Varying a nanobody against acyl carrier protein

Our target is the acyl carrier protein of Streptococcus pneumoniae serotype 4: MAVFEKVQEIIVEELGKDASEVTLESTFDDLDADSLDLFQVISEIEDAFDIQIEAENDLKTVGDLVAYVEEQAK

Our starting binder is this nanobody, numbered sequentially and not by an antibody scheme: QVQLQESGGGLVQAGGSLRLSCTTSGFTSRRYNLSWFRQAPGEEREFVGEIIVIFGVTRYADSVKGRFTISRDNAKNTFYLQMNSLKTEDTAVYYCARGSFPVDDRSDLSLYDPWGQGTQVTVSS

The predicted pose of the binder on its target:
Amino acid sequence: MAVFEKVQEIIVEELGKDASEVTLESTFDDLDADSLDLFQVISEIEDAFDIQIEAENDLKTVGDLVAYVEEQAK
Amino acid sequence: QVQLQESGGGLVQAGGSLRLSCTTSGFTSRRYNLSWFRQAPGEEREFVGEIIVIFGVTRYADSVKGRFTISRDNAKNTFYLQMNSLKTEDTAVYYCARGSFPVDDRSDLSLYDPWGQGTQVTVSS
Repeated sequence: MAVFEKVQEIIVEELGKDASEVTLESTFDDLDADSLDLFQVISEIEDAFDIQIEAENDLKTVGDLVAYVEEQAK
Repeated sequence: QVQLQESGGGLVQAGGSLRLSCTTSGFTSRRYNLSWFRQAPGEEREFVGEIIVIFGVTRYADSVKGRFTISRDNAKNTFYLQMNSLKTEDTAVYYCARGSFPVDDRSDLSLYDPWGQGTQVTVSS
């Protein structure tokens, strides 16, 4: 499964959004997530890709997160 | 060794604007919330707003939504509270604080460490 599709699936499940609301251009601010929601999204992504998310720059969009995960997972 | 320092408080007339700054130092991870609280005399500290740093997500108390904006300058290790359309009810000492990630109860002040020393904002009619 491509990284975007897996990340989208996790965000949809954890935040209760429609898949159509979750695009590479979507910001996490627009997705109206709280601190606990975002922690759970990170945790599920770390488990799914066997990585540890320690970004030095803000991951403001879903695309930013996907790019980070792609680089970390190789 | 983690430190927070507020600045920018002062006296302003109702309807006016003011920008508070919180300079951060000694942070080794981006897994935290930066939050603004305020405390009026005789009241408990009240959540104002937060930024979830790793995602740049901001959230606000209902009483300030649409009037206050949080932003961050990573190059200066500073985050800001832009306060517009100020009301006399906004008069308080404003504190910045580091919250754990996640913060699941904003009324649980033990989830926040460290705190700044506070900066006074006074809104006159």

The structures and binding effects we discuss are a model's predictions, presumably sensible estimates, and none has been measured.

We begin with Val57Lys/Arg59Glu, in CDR2. In the parent, meaning the best design so far, Val57 rests against the target's Phe28, Asp29 and Leu38, while Arg59 forms salt bridges with its Asp29 and Asp32. Predicted affinity is lower for this variant. Lys57 reaches only target Ala33, Glu59 hardly engages, and neighboring binder residues lose contacts too. Giving up nonpolar packing and bringing an acid to an acidic patch could both contribute.

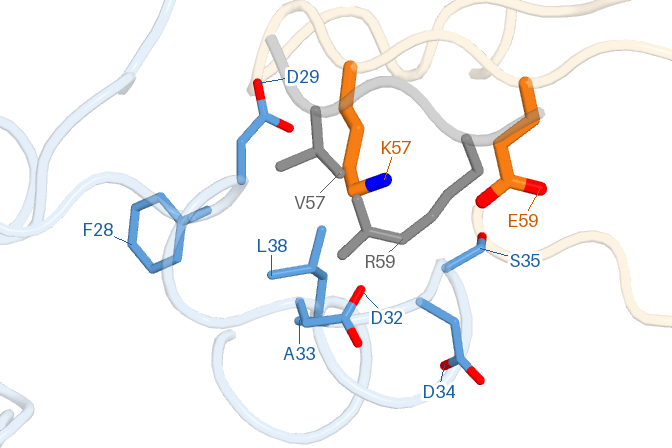
Val57Lys/Arg59Glu, with old side chains in gray, new ones in orange, and target residues, including Phe28, Asp29, Asp32 and Leu38, in blue. The close-ups each come from a single predicted structure, whose polar contacts are dashed; the text follows the consensus of the predictions, so the two can differ.

Between those positions we have Thr58Lys. The threonine makes a hydrogen bond to target Asp29 through its own backbone. Predicted binding stays about the same. Lysine keeps that bond, as we might expect of a contact that does not use the side chain, and we stay with the parent.

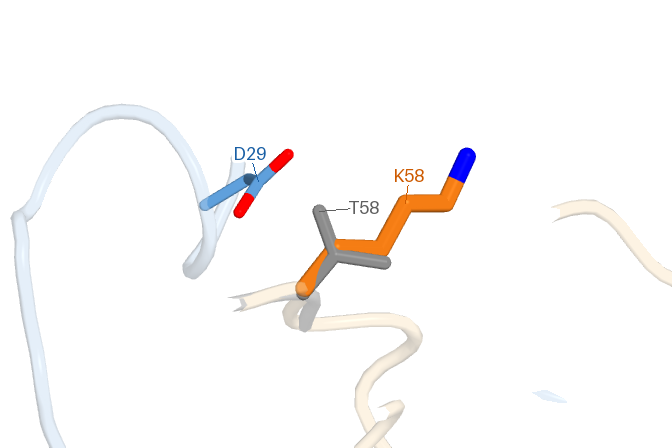
Thr58Lys beside the target's Asp29.

Now to CDR1 and Arg31Phe. The arginine forms a salt bridge with target Glu46 and a hydrogen bond to the backbone of target Ile53. By the model, the variant is about as likely to bind as the parent. The ring lies against Ile53, so nonpolar contact may make up for the missing polar bonds, although binder Ile54 and Arg59 also shed some contacts. We keep the arginine.

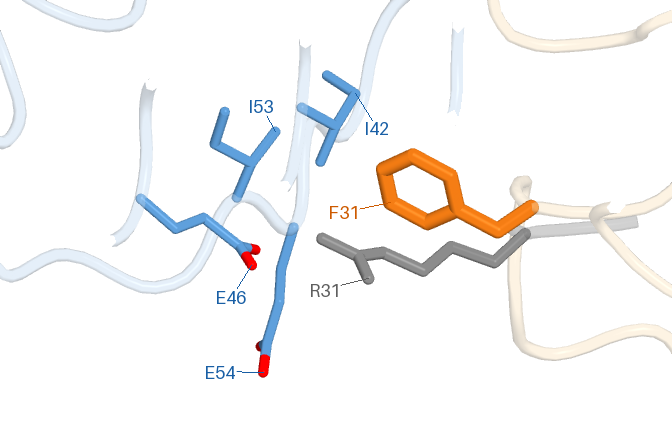
Arg31Phe with target residues Ile42, Glu46, Ile53 and Glu54.

In CDR3, Phe101Tyr adds a hydroxyl to a ring that touches Ser35, Leu38, Phe39 and Ile42 along a target helix. This replacement is predicted to weaken binding. Tyrosine holds on to Phe39 and Ile42 but loses Ser35 and Leu38, perhaps because the ring must shift to accommodate the hydroxyl.

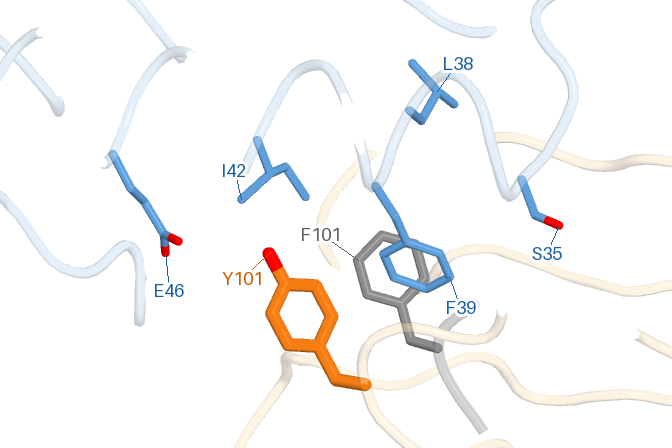
Phe101Tyr near the target's Ser35, Leu38, Phe39 and Ile42.

Consider Arg30Leu/Phe55Thr. Arg30 in CDR1 lies along a target loop, bonding to the backbone of Ala55 and Glu56 and pairing with Asp58. Phe55 in CDR2 sits among the target's Phe28, Leu38, Ile42 and Leu59. Predicted affinity is far lower. The model cannot place this binder reliably, so we have no new contacts to inspect. Taking a large ring out of a hydrophobic cluster is a plausible cause, though this variant cannot separate the replacements.

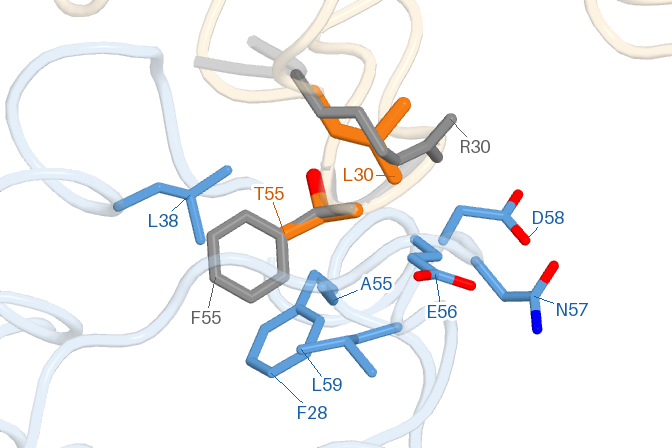
Arg30Leu/Phe55Thr with target Phe28, Leu38 and the stretch from Ala55 to Leu59.

Arg31His/Val57Met changes the arginine that pairs with target Glu46 and the valine that touches target Phe28, Asp29 and Leu38. Together they are predicted to impair binding. Methionine keeps the valine's partners, while histidine offers Glu46 a hydrogen bond in place of a salt bridge. Binder Arg30 also loses much of its hold on the target loop, so the cost may lie in CDR1.

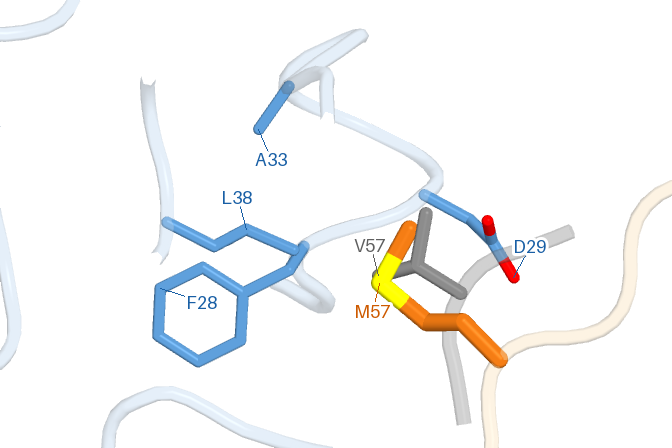
Val57Met among the target's Phe28, Asp29, Ala33 and Leu38.

Ile52Val trims a carbon from a CDR2 side chain that meets target Ser35 and Leu38. The model sees essentially no change in affinity. Valine reaches the same residues, suggesting that the extra carbon does little, and the parent stands.

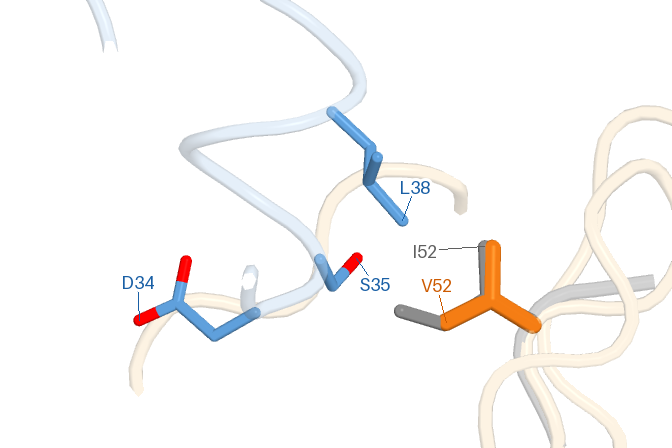
Ile52Val next to target Asp34, Ser35 and Leu38.

What about Ser29Tyr? This CDR1 serine has no consistent contact with the target. Predicted affinity remains about where it was. Tyrosine finds no steady partner either, so its bulk apparently goes unused. Our parent is still the starting design.

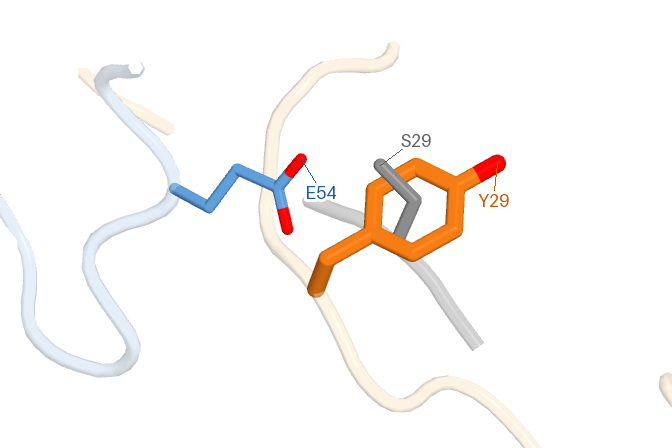
Ser29Tyr with the target's Glu54.

Arg30Leu/Phe101Glu replaces the arginine on the target loop from Ala55 to Asp58, and the ring on the target helix from Ser35 to Ile42. This variant is predicted to strengthen binding, and it becomes the parent. Leu30 lies against target Glu56, Asn57 and Asp58, while Glu101 touches only target Phe39. Binder Arg31 gains contact with target Ile42, and binder Arg59 picks up target Asp34 while losing its salt bridge to Asp29. Even polar residues offer carbon atoms to pack against, which may suit leucine. Still, the contacts do not readily explain the gain, and we cannot credit either replacement alone.

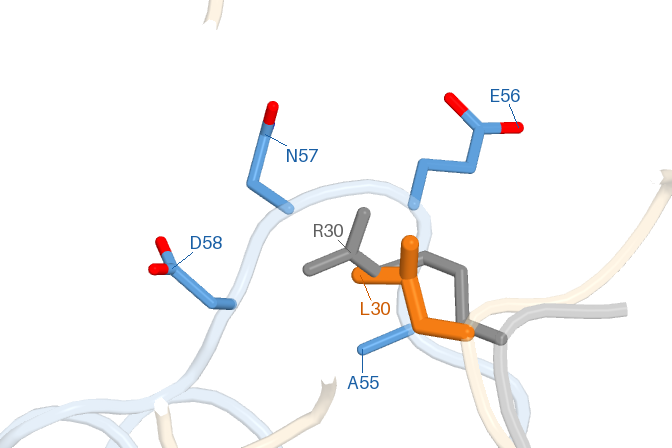
Arg30Leu alongside target Ala55, Glu56, Asn57 and Asp58.

At the same positions we now have Leu30Gly/Glu101Leu, replacing the leucine on target residues Glu56 to Asp58 and the glutamate on target Phe39. By the model, this variant is much less likely to bind. Glycine only grazes the loop. Leu101 touches target Ser35 and Phe39, but binder Asn33 loses its hydrogen bond to Ser35, and binder Arg31 leaves target Ile42. Glycine may both remove packing and loosen CDR1, though its effect is not isolated.

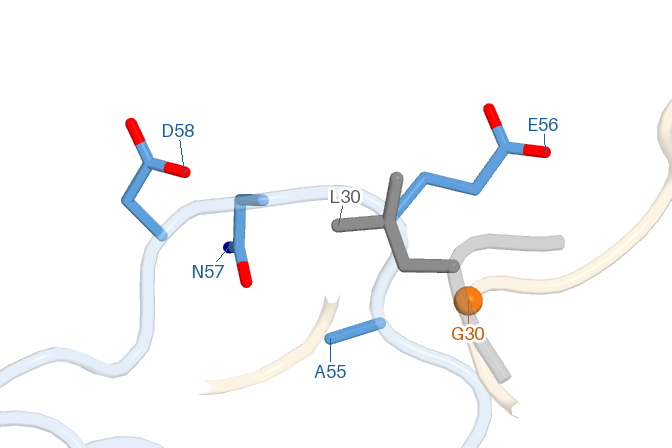
Leu30Gly and the target loop from Ala55 to Asp58.

Take Arg31Thr/Val103Asn. Arg31 now engages target Ile42, Glu46 and Ile53, and the backbone of Val103 in CDR3 bonds to target Ser35. Predicted affinity falls steeply. Both new residues make only glancing contact, and binder Asp104 ends up near target Asp34. Lost bonds at separate sites, together with repulsion between those acids, could account for the drop.

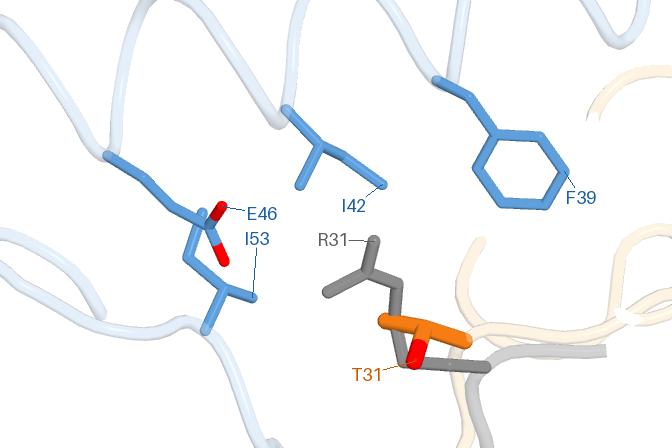
Arg31Thr with the target's Phe39, Ile42, Glu46 and Ile53.

Ile54Leu moves a branch in a CDR2 residue that touches target Leu59 and shares a backbone hydrogen bond with it. Predicted affinity is higher, so we carry Leu54 forward. It preserves those contacts and also reaches target Ile42. Since the side chains are the same size, a better fit of shape to this hydrophobic patch is the likely reason.

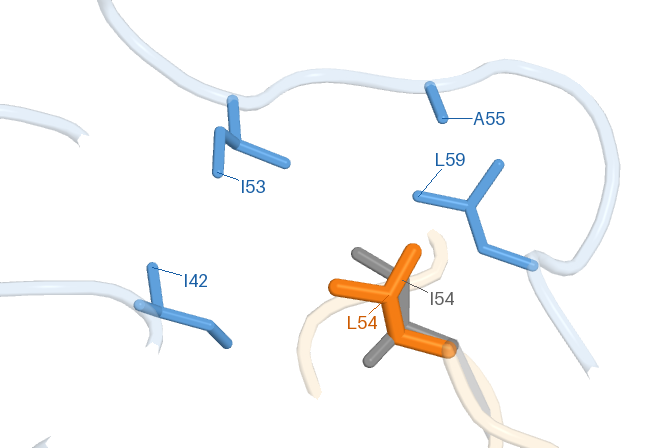
Ile54Leu among target Ile42, Ile53, Ala55 and Leu59.

Next is Leu30Asn/Asn33Ile, both in CDR1. Leu30 rests on the target loop from Glu56 to Asp58, while Asn33 by now only brushes target Ser35. The pair is predicted to weaken binding greatly. Asn30 makes hydrogen bonds to target Ala55, Glu56 and Asp58, and Ile33 remains marginal, but binder Leu54 and Glu101 lose contact with target Ile42 and Phe39, respectively. Hydrogen bonds must compete with water, so they may not repay the lost packing. Either replacement could be responsible.

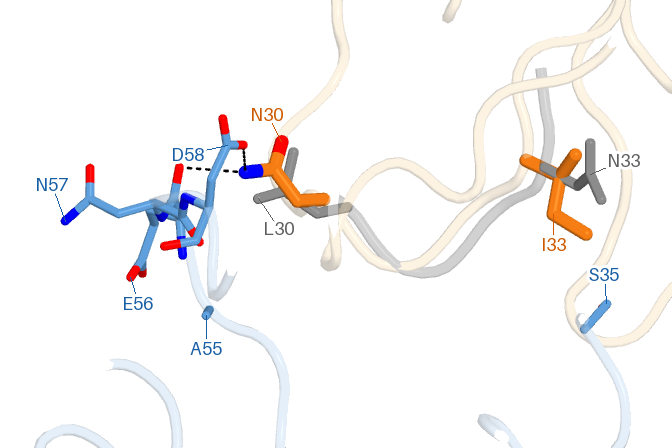
Leu30Asn/Asn33Ile with target Ser35 and residues Ala55 to Asp58.

Arg31Lys keeps the positive charge of a residue that touches target Ile42, pairs with Glu46 and bonds to the backbone of Ile53. The model gives a far lower affinity. Lysine retains the salt bridge and hydrogen bond but leans on Ile53 instead of Ile42, and binder Phe55 loses target Leu59. Charge alone seems insufficient. Yet phenylalanine was tolerated here in the starting design, so the surrounding sequence may matter, and the contacts do not fully explain so large a loss.

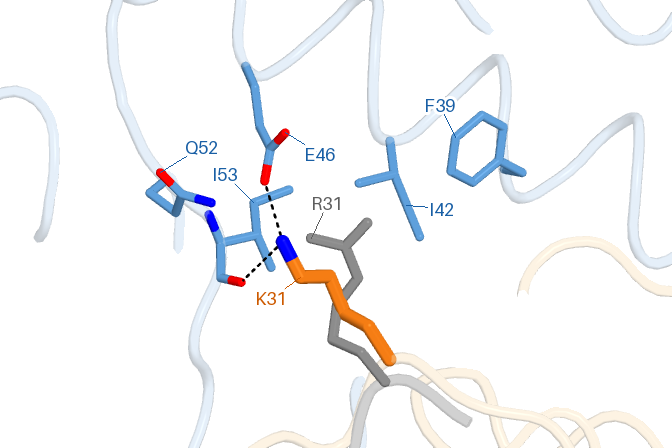
Arg31Lys near the target's Ile42, Glu46, Gln52 and Ile53.

Ser100Ile changes a CDR3 residue with no stable partner on the target. It is predicted to impair binding. Isoleucine gains no partner, while binder Glu101 loses target Phe39 and binder Pro102 loses target Ser35. The bulky, branched side chain probably acts indirectly, by shifting CDR3.

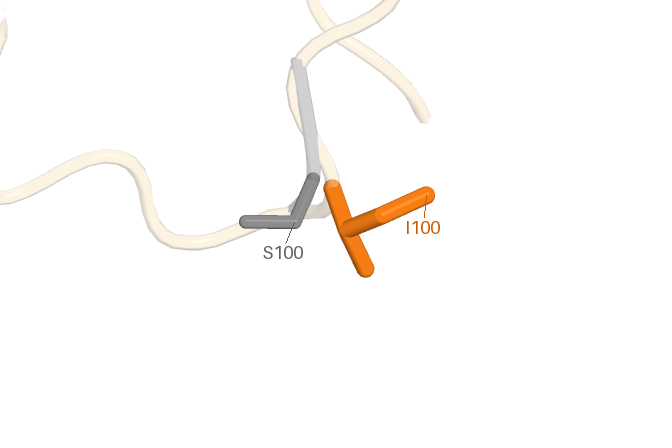
Ser100Ile, with no target residue close enough to be drawn.

We return to CDR2 with Leu54Met, where leucine touches target Ile42 and Leu59. This variant is less likely to bind, by the model. Methionine keeps the packing and backbone bond with Leu59 but exchanges Ile42 for target Ile53, and binder Ser29 gains a hydrogen bond to target Glu54. Isoleucine, leucine and methionine are all hydrophobic, so the preference for leucine again suggests shape.

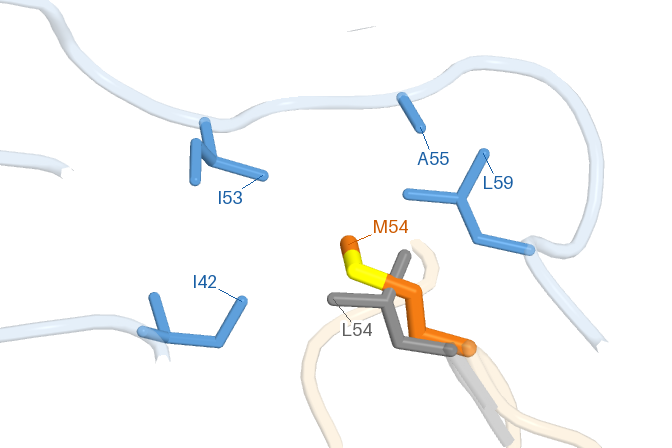
Leu54Met with target Ile42, Ile53, Ala55 and Leu59.

Next door, Phe55Val replaces the ring that spans target Phe28, Leu38, Ile42 and Leu59. Binding is predicted to be much weaker. Valine reaches only Phe28 and Leu38, and binder Arg31 also slips off target Ile42. This cluster appears to need a large hydrophobic side chain, which fits the earlier variant containing threonine here.

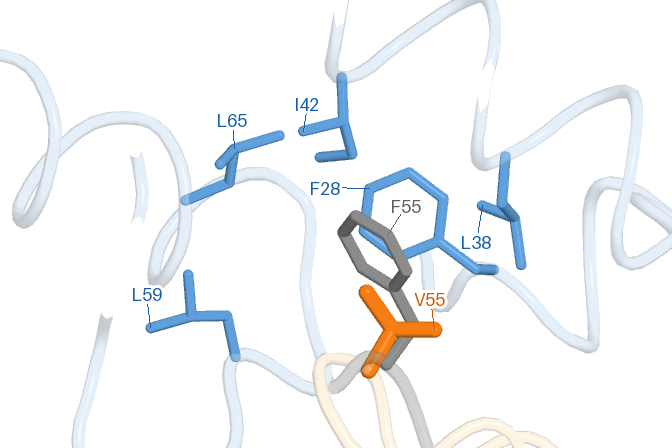
Phe55Val among the target's Phe28, Leu38, Ile42, Leu59 and Leu65.

Gly56Val adds a side chain where CDR2 only skims target Asp29. The replacement is predicted to improve binding, and we keep it. Valine settles against target Asp58 and Lys60. Binder Arg59 leaves target Asp34 and regains its salt bridge with Asp29, while binder Leu54 loses target Ile42. The gain probably comes from covering surface that glycine could not reach.

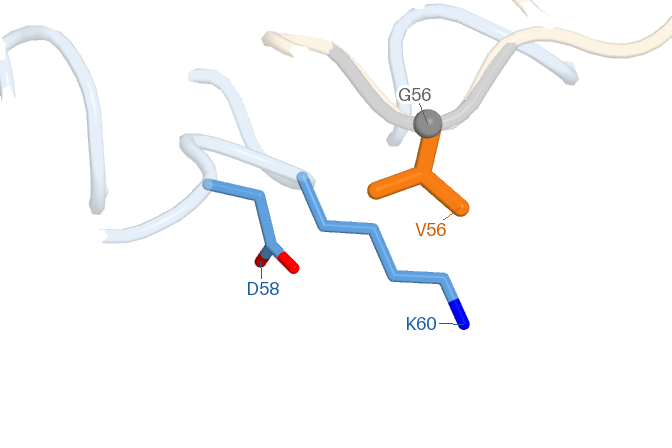
Gly56Val beside target Asp58 and Lys60.

Our best design overall therefore carries Arg30Leu/Ile54Leu/Gly56Val/Phe101Glu. Its predicted affinity is far higher than that of the starting nanobody, and its interface is modelled with confidence.

Here is its sequence: QVQLQESGGGLVQAGGSLRLSCTTSGFTSLRYNLSWFRQAPGEEREFVGEIIVLFVVTRYADSVKGRFTISRDNAKNTFYLQMNSLKTEDTAVYYCARGSEPVDDRSDLSLYDPWGQGTQVTVSS

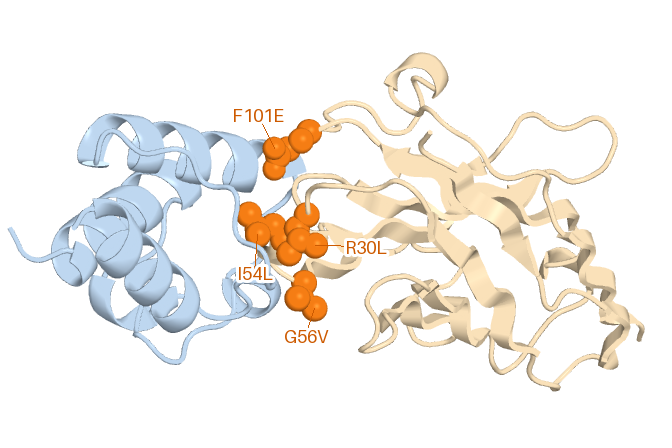
The whole final complex, with the target in pale blue, the binder in pale orange and the side chains that differ from the start as orange spheres.

So what does this target want from a binder? The predictions favor a hydrophobic CDR2, with a large ring at position 55 against target Phe28, Leu38, Ile42 and Leu59. Around it they favor leucine at 54, bonded through its backbone to target Leu59, and valine at 56, with aliphatic side chains retained at 52 and 57. Binder Arg59 complements target Asp29 and Asp32, while binder Arg31 combines a salt bridge to target Glu46 with packing against Ile42.

The predictions also favor binder Leu30 and Glu101 as a pair, meeting the target's loop around Asn57 and its Phe39, respectively. Binder Pro102 covers the helix near target Ser35, binder positions 58 and 103 contribute backbone hydrogen bonds, and framework Lys76 bonds to target Glu56 and Asn57.

By the model, we should avoid a small side chain at binder position 55, lysine at 31, methionine at 54, isoleucine at 100 and tyrosine at 101. With less certainty, because they came paired with other replacements, we should also avoid an acid at 59 and glycine or asparagine at 30. Although this surface is acidic, the predictions reward a close fit more consistently than added positive charge or extra hydrogen bonds.